Student: What surface does this nanobody cover on the cyanobacterial ATP synthase epsilon chain?

The target sequence is MGLSLKVISPDRTVVDAETDEVILPSTTGQLGILTDHAPLMSALETGVLRYRQNNAWQTVALMGGFVEVEANEAIVLVTQAELGSEIDPTKARVELEAAEKHLATVKLEDRQEMIRAKQNVRRARARVQATTAV

The starting binder is EVQLVESGGGLVQPGGSLRLSCAASGGTFDNYRHGWFRQAPGKEREFVAAINEEERFWAYADSVKGRFTISADNSKNTAYLQMNSLKPEDTAVYYCAKYNRGVYLDWGQGTLVTVSS

Predicted structure:
């Protein structure tokens, strides 16, 4: 393993692992980081981070933040993150359906609730996607 | 103990500008790595901008690109966020953060920015 990955939320380190590949939900699309990647910093959006450990992919559902890559370290700072293995797939699907139904009921003129409802759907979708760990 | 104090918030009309400051004191941090986040009423905290000044890297959320500029003055242990062309949707409490490899993300108390006509 040639790349150190840390995923940090305000209150804890969610991932501290060695890996050979990380795939990140960059604001410009999927961003892949391999060993000896050039230094970079990129904004991240709500989505699924994937990393390879022991020839198996692991997933993290995350909310927005950024990544810094330097010297074979990838440090991901986000506002929230959950390991895919810790998410109940059935509960996540129920929560996504509820978030989608709620969004459909929000009046267009209620801008604050529309923004919140859309963000809730994005978060719920990322959590469901993280449970499919492939 | 490291303390982060944000300042520079206030009331501004759409199209206006503000400069936020984040002063760090009380400890030893890597002075080159700073970030800004914000939280609007009823919303979750979101990323705004980050900088690693020594390596000259920076990142911005899409919603602020071209309007906001992050910078730092390491001799004053202070980070800055220049906010231009402000919009009502930029209304939020803005938090600065310092980060380093292996060190907790440390947060300030926040400074309120209100963009309203």
């Amino acid at each position: 393993m040639g790349l150190s990955l840390k995923v940090i939320s305000p209150d804890r380190t969610v991932v501290d692992a060695e890996t050979d590949e990380v795939i990140l939900p960059s604001t410009t699309g999927q961003l892949g980081i391999l060993t000896d990647h050039a230094p970079l910093m990129s904004a991240l959006e709500t989505g699924v981070l994937r990393y390879r450990q022991n020839n198996a992919w692991q997933t993290v559902a995350l909310m927005g933040g950024f990544v810094e890559v330097e010297a074979n370290e990838a440090i991901v700072l986000v506002t929230q993150a959950e390991l895919g293995s810790e998410i109940d797939p059935t509960k996540a699907r129920v929560e996504l359906e509820a978030a989608e139904k709620h969004l459909a009921t929000v009046k267009l003129e209620d801008r604050q609730e529309m923004i919140r409802a859309k963000q809730n759907v994005r978060r719920a979708r990322a959590r469901v996607q993280a449970t499919t760990a492939v | 103990e490291v303390q982060l104090v944000e300042s520079g918030g206030g009331l501004v009309q759409p199209g206006g500008s503000l400069r936020l400051s984040c002063a760090a004191s009380g400890g030893t941090f890597d002075n080159y790595r700073h970030g800004w986040f914000r939280q609007a009423p009823g919303k979750e905290r979101e990323f705004v901008a980050a900088i690693n000044e020594e390596e000259r890297f920076w990142a911005y959320a899409d919603s602020v690109k071209g309007r906001f500029t992050i910078s730092a003055d390491n001799s004053k242990n202070t980070a800055y966020l220049q906010m231009n062309s402000l919009k009502p949707e930029d209304t939020a409490v803005y938090y600065c953060a310092k980060y380093n490899r292996g060190v907790y993300l440390d947060w300030g108390q926040g400074t309120l920015v209100t963009v309203s006509s």

Tutor: Mostly strands, where the target's Met41, Phe66 and Leu77 form a hydrophobic patch beside the acidic Glu68 and Glu70. Numbering is sequential along each chain and follows no antibody scheme. All the structures, and all the verdicts on binding, are computed rather than measured.

Student: Which way does binding move with A50F, E55K and Y99H together?

Tutor: Sharply downward, by prediction. In the parent, the best design so far, binder Ala50 in CDR2 rests on target Met41 and Phe66, and binder Glu55 sits near the like charge of target Glu70. Binder Tyr99 in CDR3 contacts target Phe66 and Leu77 and hydrogen-bonds to Glu68. The variant has no reliable placement, so any benefit from reversing that charge is hidden, and no single change can be blamed.

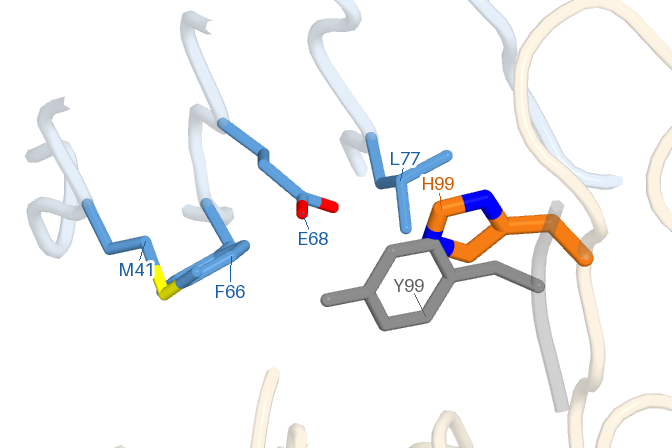
Y99H is shown by target Met41, Phe66, Glu68 and Leu77, with the old side chain gray, the new one orange and target residues blue. Only one of the repeated predictions is pictured each time, with dashes for its possible hydrogen bonds; the text goes by what most predictions agree on, which may be fewer bonds.

Student: Do F57R, V103S and L105Q raise binding?

Tutor: They are predicted to, and this design becomes the parent. In CDR2, Arg57 keeps the phenylalanine's contacts with target Pro39 and Leu40 and adds Met41, which binder Ala59 lets go. In CDR3, Ser103 grazes target Ile8 and Leu77 where valine had no steady contact, while Gln105 gives up leucine's contact with Leu77. Arginine may suit this acidic neighborhood, but the credit belongs to the set.

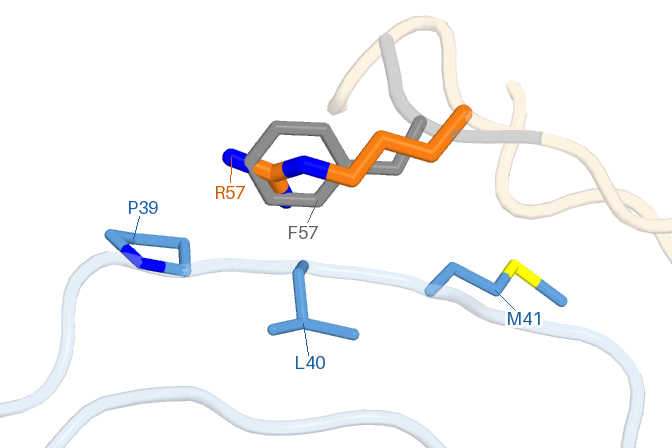
F57R is shown by target Pro39, Leu40 and Met41.

Student: Relative to that parent, would A50N raise or lower binding?

Tutor: Lower it greatly, the prediction says. The binder's alanine lies against target Phe66, and with asparagine no dependable complex emerges. A polar amide is plausibly a poor partner for that ring.

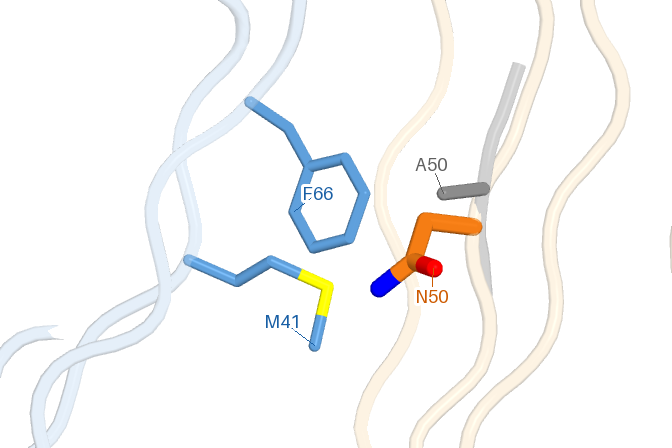
A50N is shown by target Met41 and Phe66.

Student: Suppose someone swapped in A50I. Would that be an upgrade?

Tutor: No, a large predicted downgrade. Isoleucine is hydrophobic, as target Phe66 is, yet the binder's position becomes uncertain. I infer that shape matters here too, and a branched side chain cannot stand in for a methyl group.

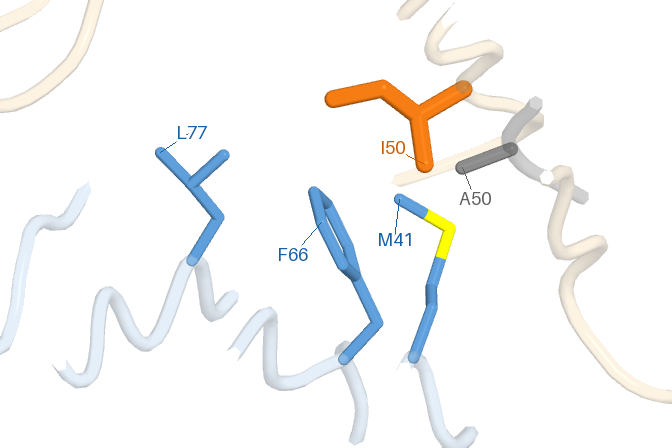
A50I is shown by target Met41, Phe66 and Leu77.

Student: What direction does binding take with A59W?

Tutor: Downward, in the model. Binder Ala59 in CDR2 touches target Ser42 and Ala43, and tryptophan adds Met41 and Phe66. Binder Glu44 gains target Gln119 but loses its hydrogen bond to Gln80, while binder Phe37 and Arg45 lose their hold on target Thr79. The big ring seems to gain local contact by displacing the framework.

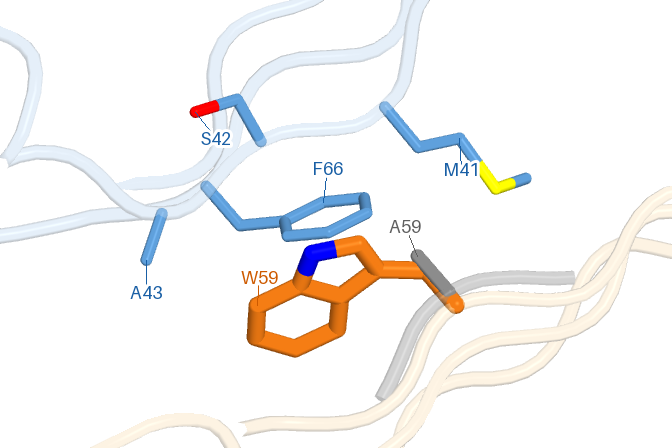
A59W is shown by target Met41, Ser42, Ala43 and Phe66, with the old binder laid onto the new pose.

Student: Does A50R raise binding?

Tutor: It doesn't; predicted binding falls steeply. The alanine's contact with target Phe66 gives way to no credible docking at all. Arginine probably brings too much length and charge to this hydrophobic spot.

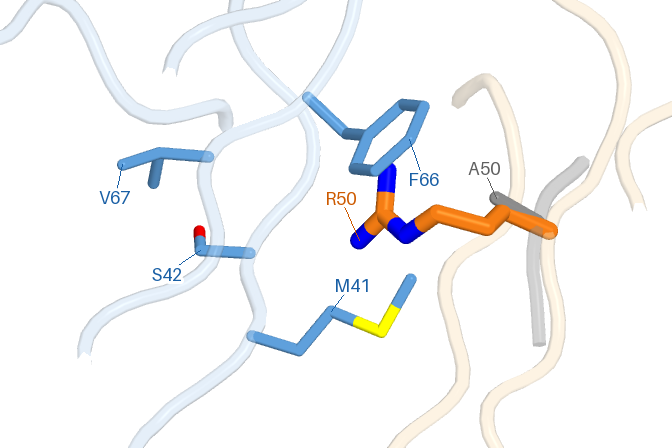
A50R is shown by target Met41, Ser42, Phe66 and Val67, with the variant laid onto the parent's pose.

Student: Would A59G be expected to raise or lower binding?

Tutor: Lower it, most likely. Without the methyl group, binder position 59 loses target Ser42 and Ala43 and only brushes Met41. Taken with the tryptophan result, this suggests that the site wants filling, but only by something small.

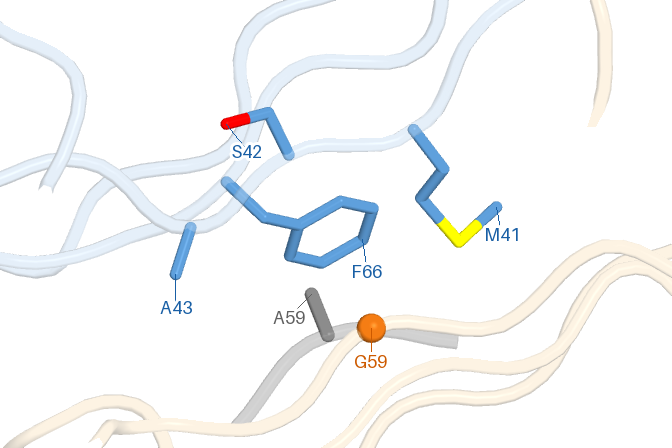
A59G is shown by target Met41, Ser42, Ala43 and Phe66.

Student: Would swapping in R57Y, W58G and R101Y be an upgrade?

Tutor: No, a severe downgrade in the prediction. In the parent, binder Arg57 lies along target Pro39, Leu40 and Met41, binder Trp58 skims Met41, and binder Arg101 in CDR3 skims target Ile75. The variant finds no convincing position. Losing positive charge near an acidic surface could hurt, as could loosening CDR2 with glycine, but these effects can't be separated.

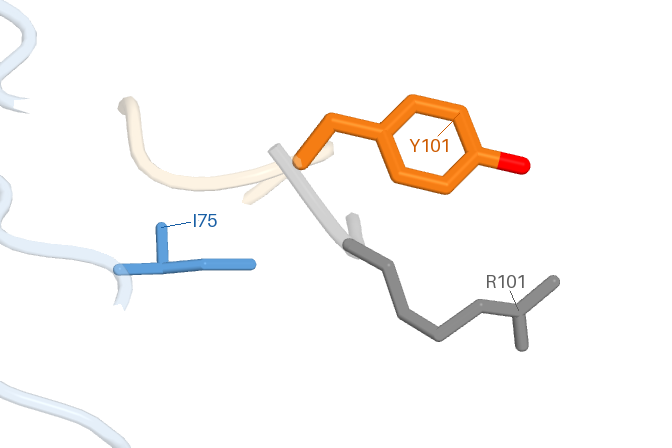
R101Y is shown by target Ile75, with the variant laid onto the parent's pose.

Student: Which way does Y99E move binding?

Tutor: Far downward, as computed. Binder Tyr99 rests on target Phe66 and Leu77, and with glutamate the complex is no longer well defined. The likely trouble is trading an aromatic ring for a charge on a hydrophobic patch, with target Glu68 nearby to repel it.

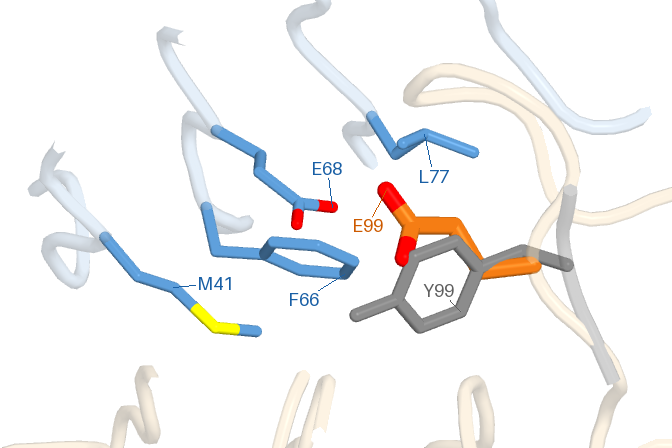
Y99E is shown by target Met41, Phe66, Glu68 and Leu77, with the variant laid onto the parent's pose.

Student: Does S103T raise binding?

Tutor: It doesn't; predicted binding is about flat, so serine stays. Serine only grazes target Ile8 and Leu77, and threonine makes no lasting contact. Elsewhere, binder Ala59 regains target Met41, and binder Glu89 loses a salt bridge to target Arg111. Position 103 seems too peripheral for an extra methyl to matter.

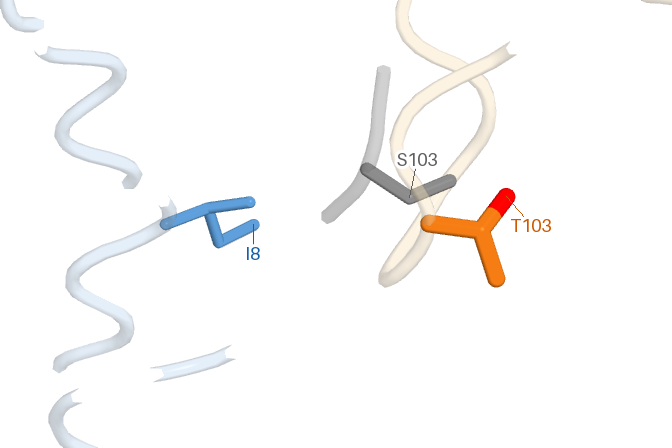
S103T is shown by target Ile8.

Student: Against the parent, would A50S raise or lower binding?

Tutor: It is expected to lower it drastically. Serine adds only a hydroxyl to the alanine facing target Phe66, yet the binder has no trustworthy placement. Bulk alone therefore can't explain this position's sensitivity, and burying a polar group is probably costly as well.

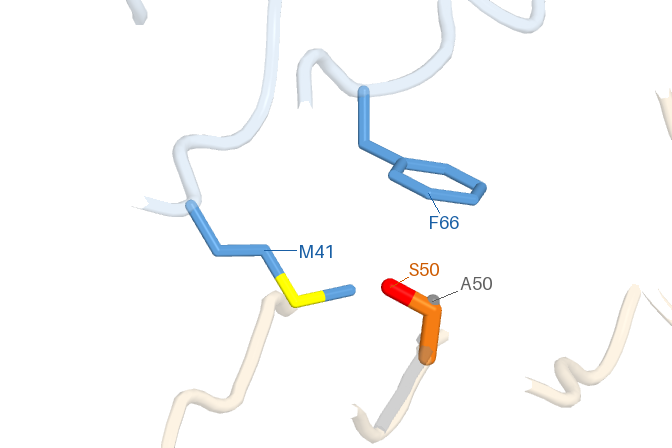
A50S is shown by target Met41 and Phe66, with the variant laid onto the parent's pose.

Student: Suppose R33E goes in. Is that an upgrade?

Tutor: No, it is modelled as a major downgrade. Binder Arg33 in CDR1 forms a salt bridge with target Glu68, and the glutamate variant has no secure placement. Setting another acid beside target Glu68 and Glu70 presumably turns attraction into repulsion.

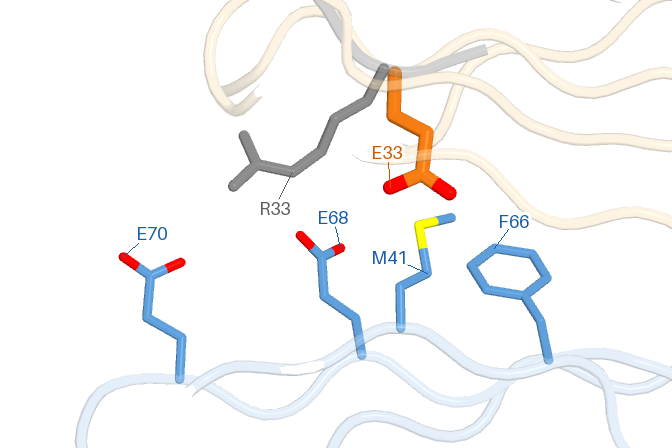
R33E is shown by target Met41, Phe66, Glu68 and Glu70, with the variant laid onto the parent's pose.

Student: What is the direction for A50Y, N52H and Y104V together?

Tutor: Predicted binding deteriorates. Tyr50 extends the alanine's Phe66 contact to target Met41 and Leu77, so a ring can fit there in this combination. However, His52 in CDR2 loses asparagine's hydrogen bond to target Glu68. In CDR3, Val104 touches target Arg12, where tyrosine covered Ile8, Ser9, Pro10 and Leu77.

The binder also shifts: its Tyr99 gains target Ile8 and Ile75, and its Ser103 makes a backbone hydrogen bond with target Thr13, while contacts with target Leu40, Ala43 and Arg111 disappear. Which change causes the decline is unresolved.

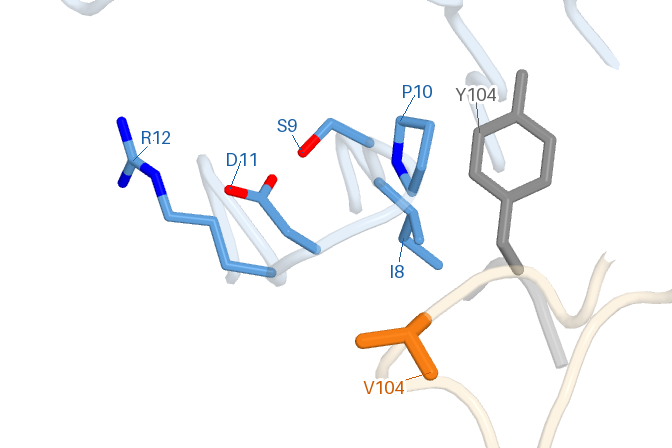
Y104V is shown by target Ile8, Ser9, Pro10, Asp11 and Arg12, with the old binder laid onto the new pose.

Student: Does R57N raise binding?

Tutor: It doesn't; the prediction is weaker binding. Asparagine keeps target Met41 but loses the arginine's contacts with Pro39 and Leu40. Binder Ala59 picks up Met41, and binder Glu44 loses its hydrogen bond to target Gln80. Arginine's reach, and perhaps its charge, appear useful here.

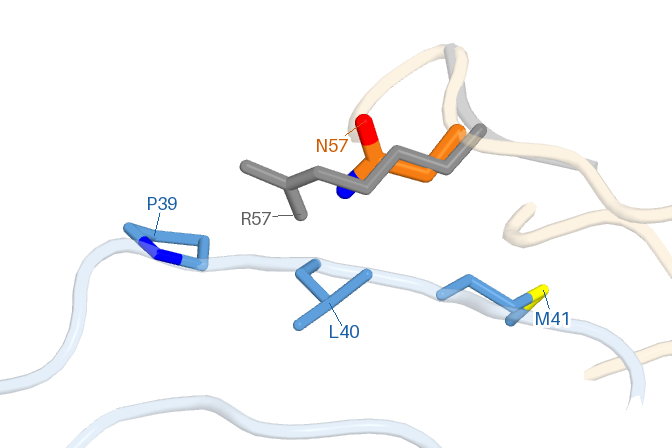
R57N is shown by target Pro39, Leu40 and Met41.

Student: Would Y99K be expected to raise or lower binding?

Tutor: Lower it a great deal, most likely. The tyrosine's contacts with target Phe66 and Leu77 give way to an unresolved complex. Since either charge fares badly at binder position 99, the common cause is probably the loss of a broad, uncharged ring.

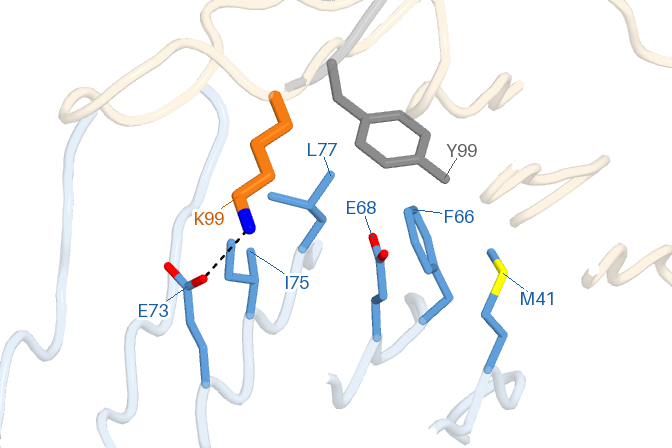
Y99K is shown by target Met41, Phe66, Glu68, Glu73, Ile75 and Leu77.

Student: Would swapping in R33I be an upgrade?

Tutor: Yes, a predicted upgrade, and it becomes the parent. Isoleucine gives up the salt bridge but nestles against target Phe66 and Glu68. Binder Tyr99 moves from target Phe66 and Leu77 to Ile8 and Ile75, and binder Ala59 takes over target Met41 from Arg57. Hydrophobic contact seems worth more at position 33 than the ion pair, which suggests that R33E suffers from the added acid more than from the missing arginine.

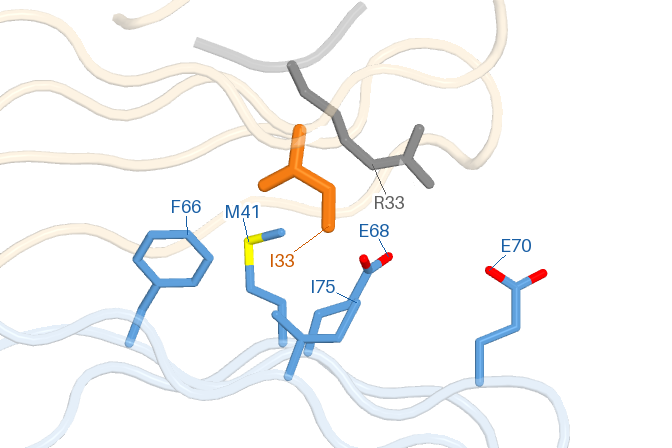
R33I is shown by target Met41, Phe66, Glu68, Glu70 and Ile75.

Student: Which way does binding go with A50Q, R57K and A59I?

Tutor: Steeply downward, by prediction. In this parent, binder Arg57 contacts target Pro39 and Leu40 and now forms salt bridges with Glu68 and Glu70. Binder Ala50 meets target Phe66, and binder Ala59 meets target Met41, Ser42 and Ala43. The variant cannot be placed with confidence. Both alanines have proved sensitive, so this says little about lysine by itself.

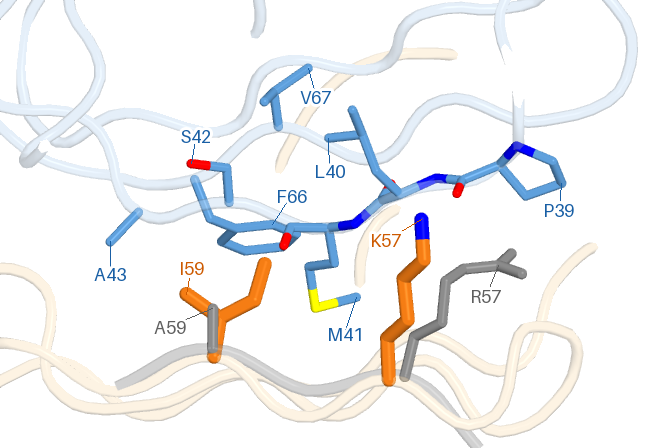
R57K and A59I are shown by target Pro39, Leu40, Met41, Ser42, Ala43, Phe66 and Val67, with the variant laid onto the parent's pose.

Student: Does Y104G raise binding?

Tutor: It is predicted to, and the change is kept. Binder Tyr104 has no steady target contact in this parent, and neither does glycine, so the contacts don't explain the gain. Glycine may let CDR3 settle differently, but that is conjecture.

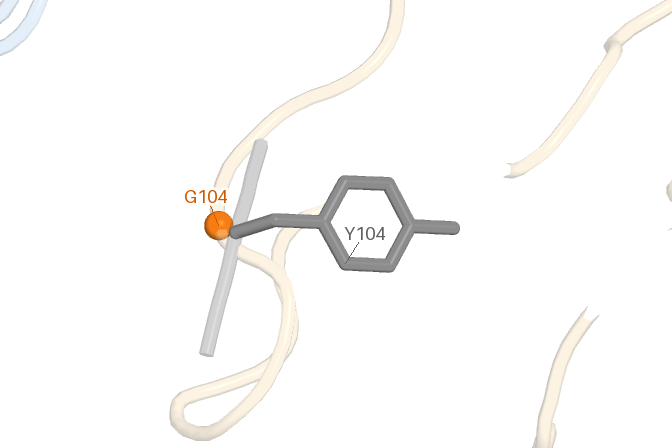
Y104G is shown, with no target residue close enough to be drawn.

Student: Which design is best overall?

Tutor: The one carrying R33I, F57R, V103S, Y104G and L105Q. Its modelled interface is confident, and it is predicted to bind far better than the start.

Its sequence is EVQLVESGGGLVQPGGSLRLSCAASGGTFDNYIHGWFRQAPGKEREFVAAINEEERRWAYADSVKGRFTISADNSKNTAYLQMNSLKPEDTAVYYCAKYNRGSGQDWGQGTLVTVSS

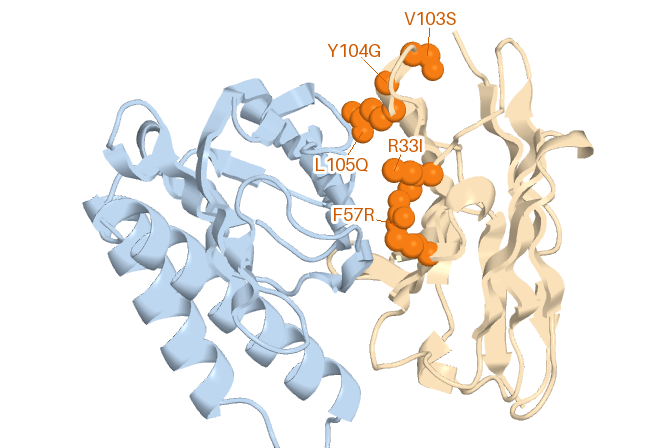
The whole final complex is shown with the target pale blue, the binder pale orange and the side chains that differ from the start as orange spheres.

Student: So what does this target want from a binder?

Tutor: The predictions favor close hydrophobic cover for target Phe66, supplied by binder Ile33, Phe37, Phe47 and Ala50. Alanine is preferred at binder positions 50 and 59, against the target's Met41 region. The target's acids are met by binder Asn52, which hydrogen-bonds to Glu68, by the long, positive Arg57, which pairs with Glu68 and Glu70, and by Arg101, which pairs with Glu73.

In CDR3, the predictions favor an aromatic Tyr99 against target Ile8 and Ile75, and glycine at 104, beside a Gln105 that hydrogen-bonds to the backbone of target Ser9. The binder's framework completes the interface, with Glu44 on target Gln80, Arg45 on target Thr79, and Trp107 on target Pro10 and Leu77.

They disfavor an acid at binder position 33, either charge at 99, a short amide at 57, glycine or tryptophan at 59, and every replacement tried for Ala50, even serine.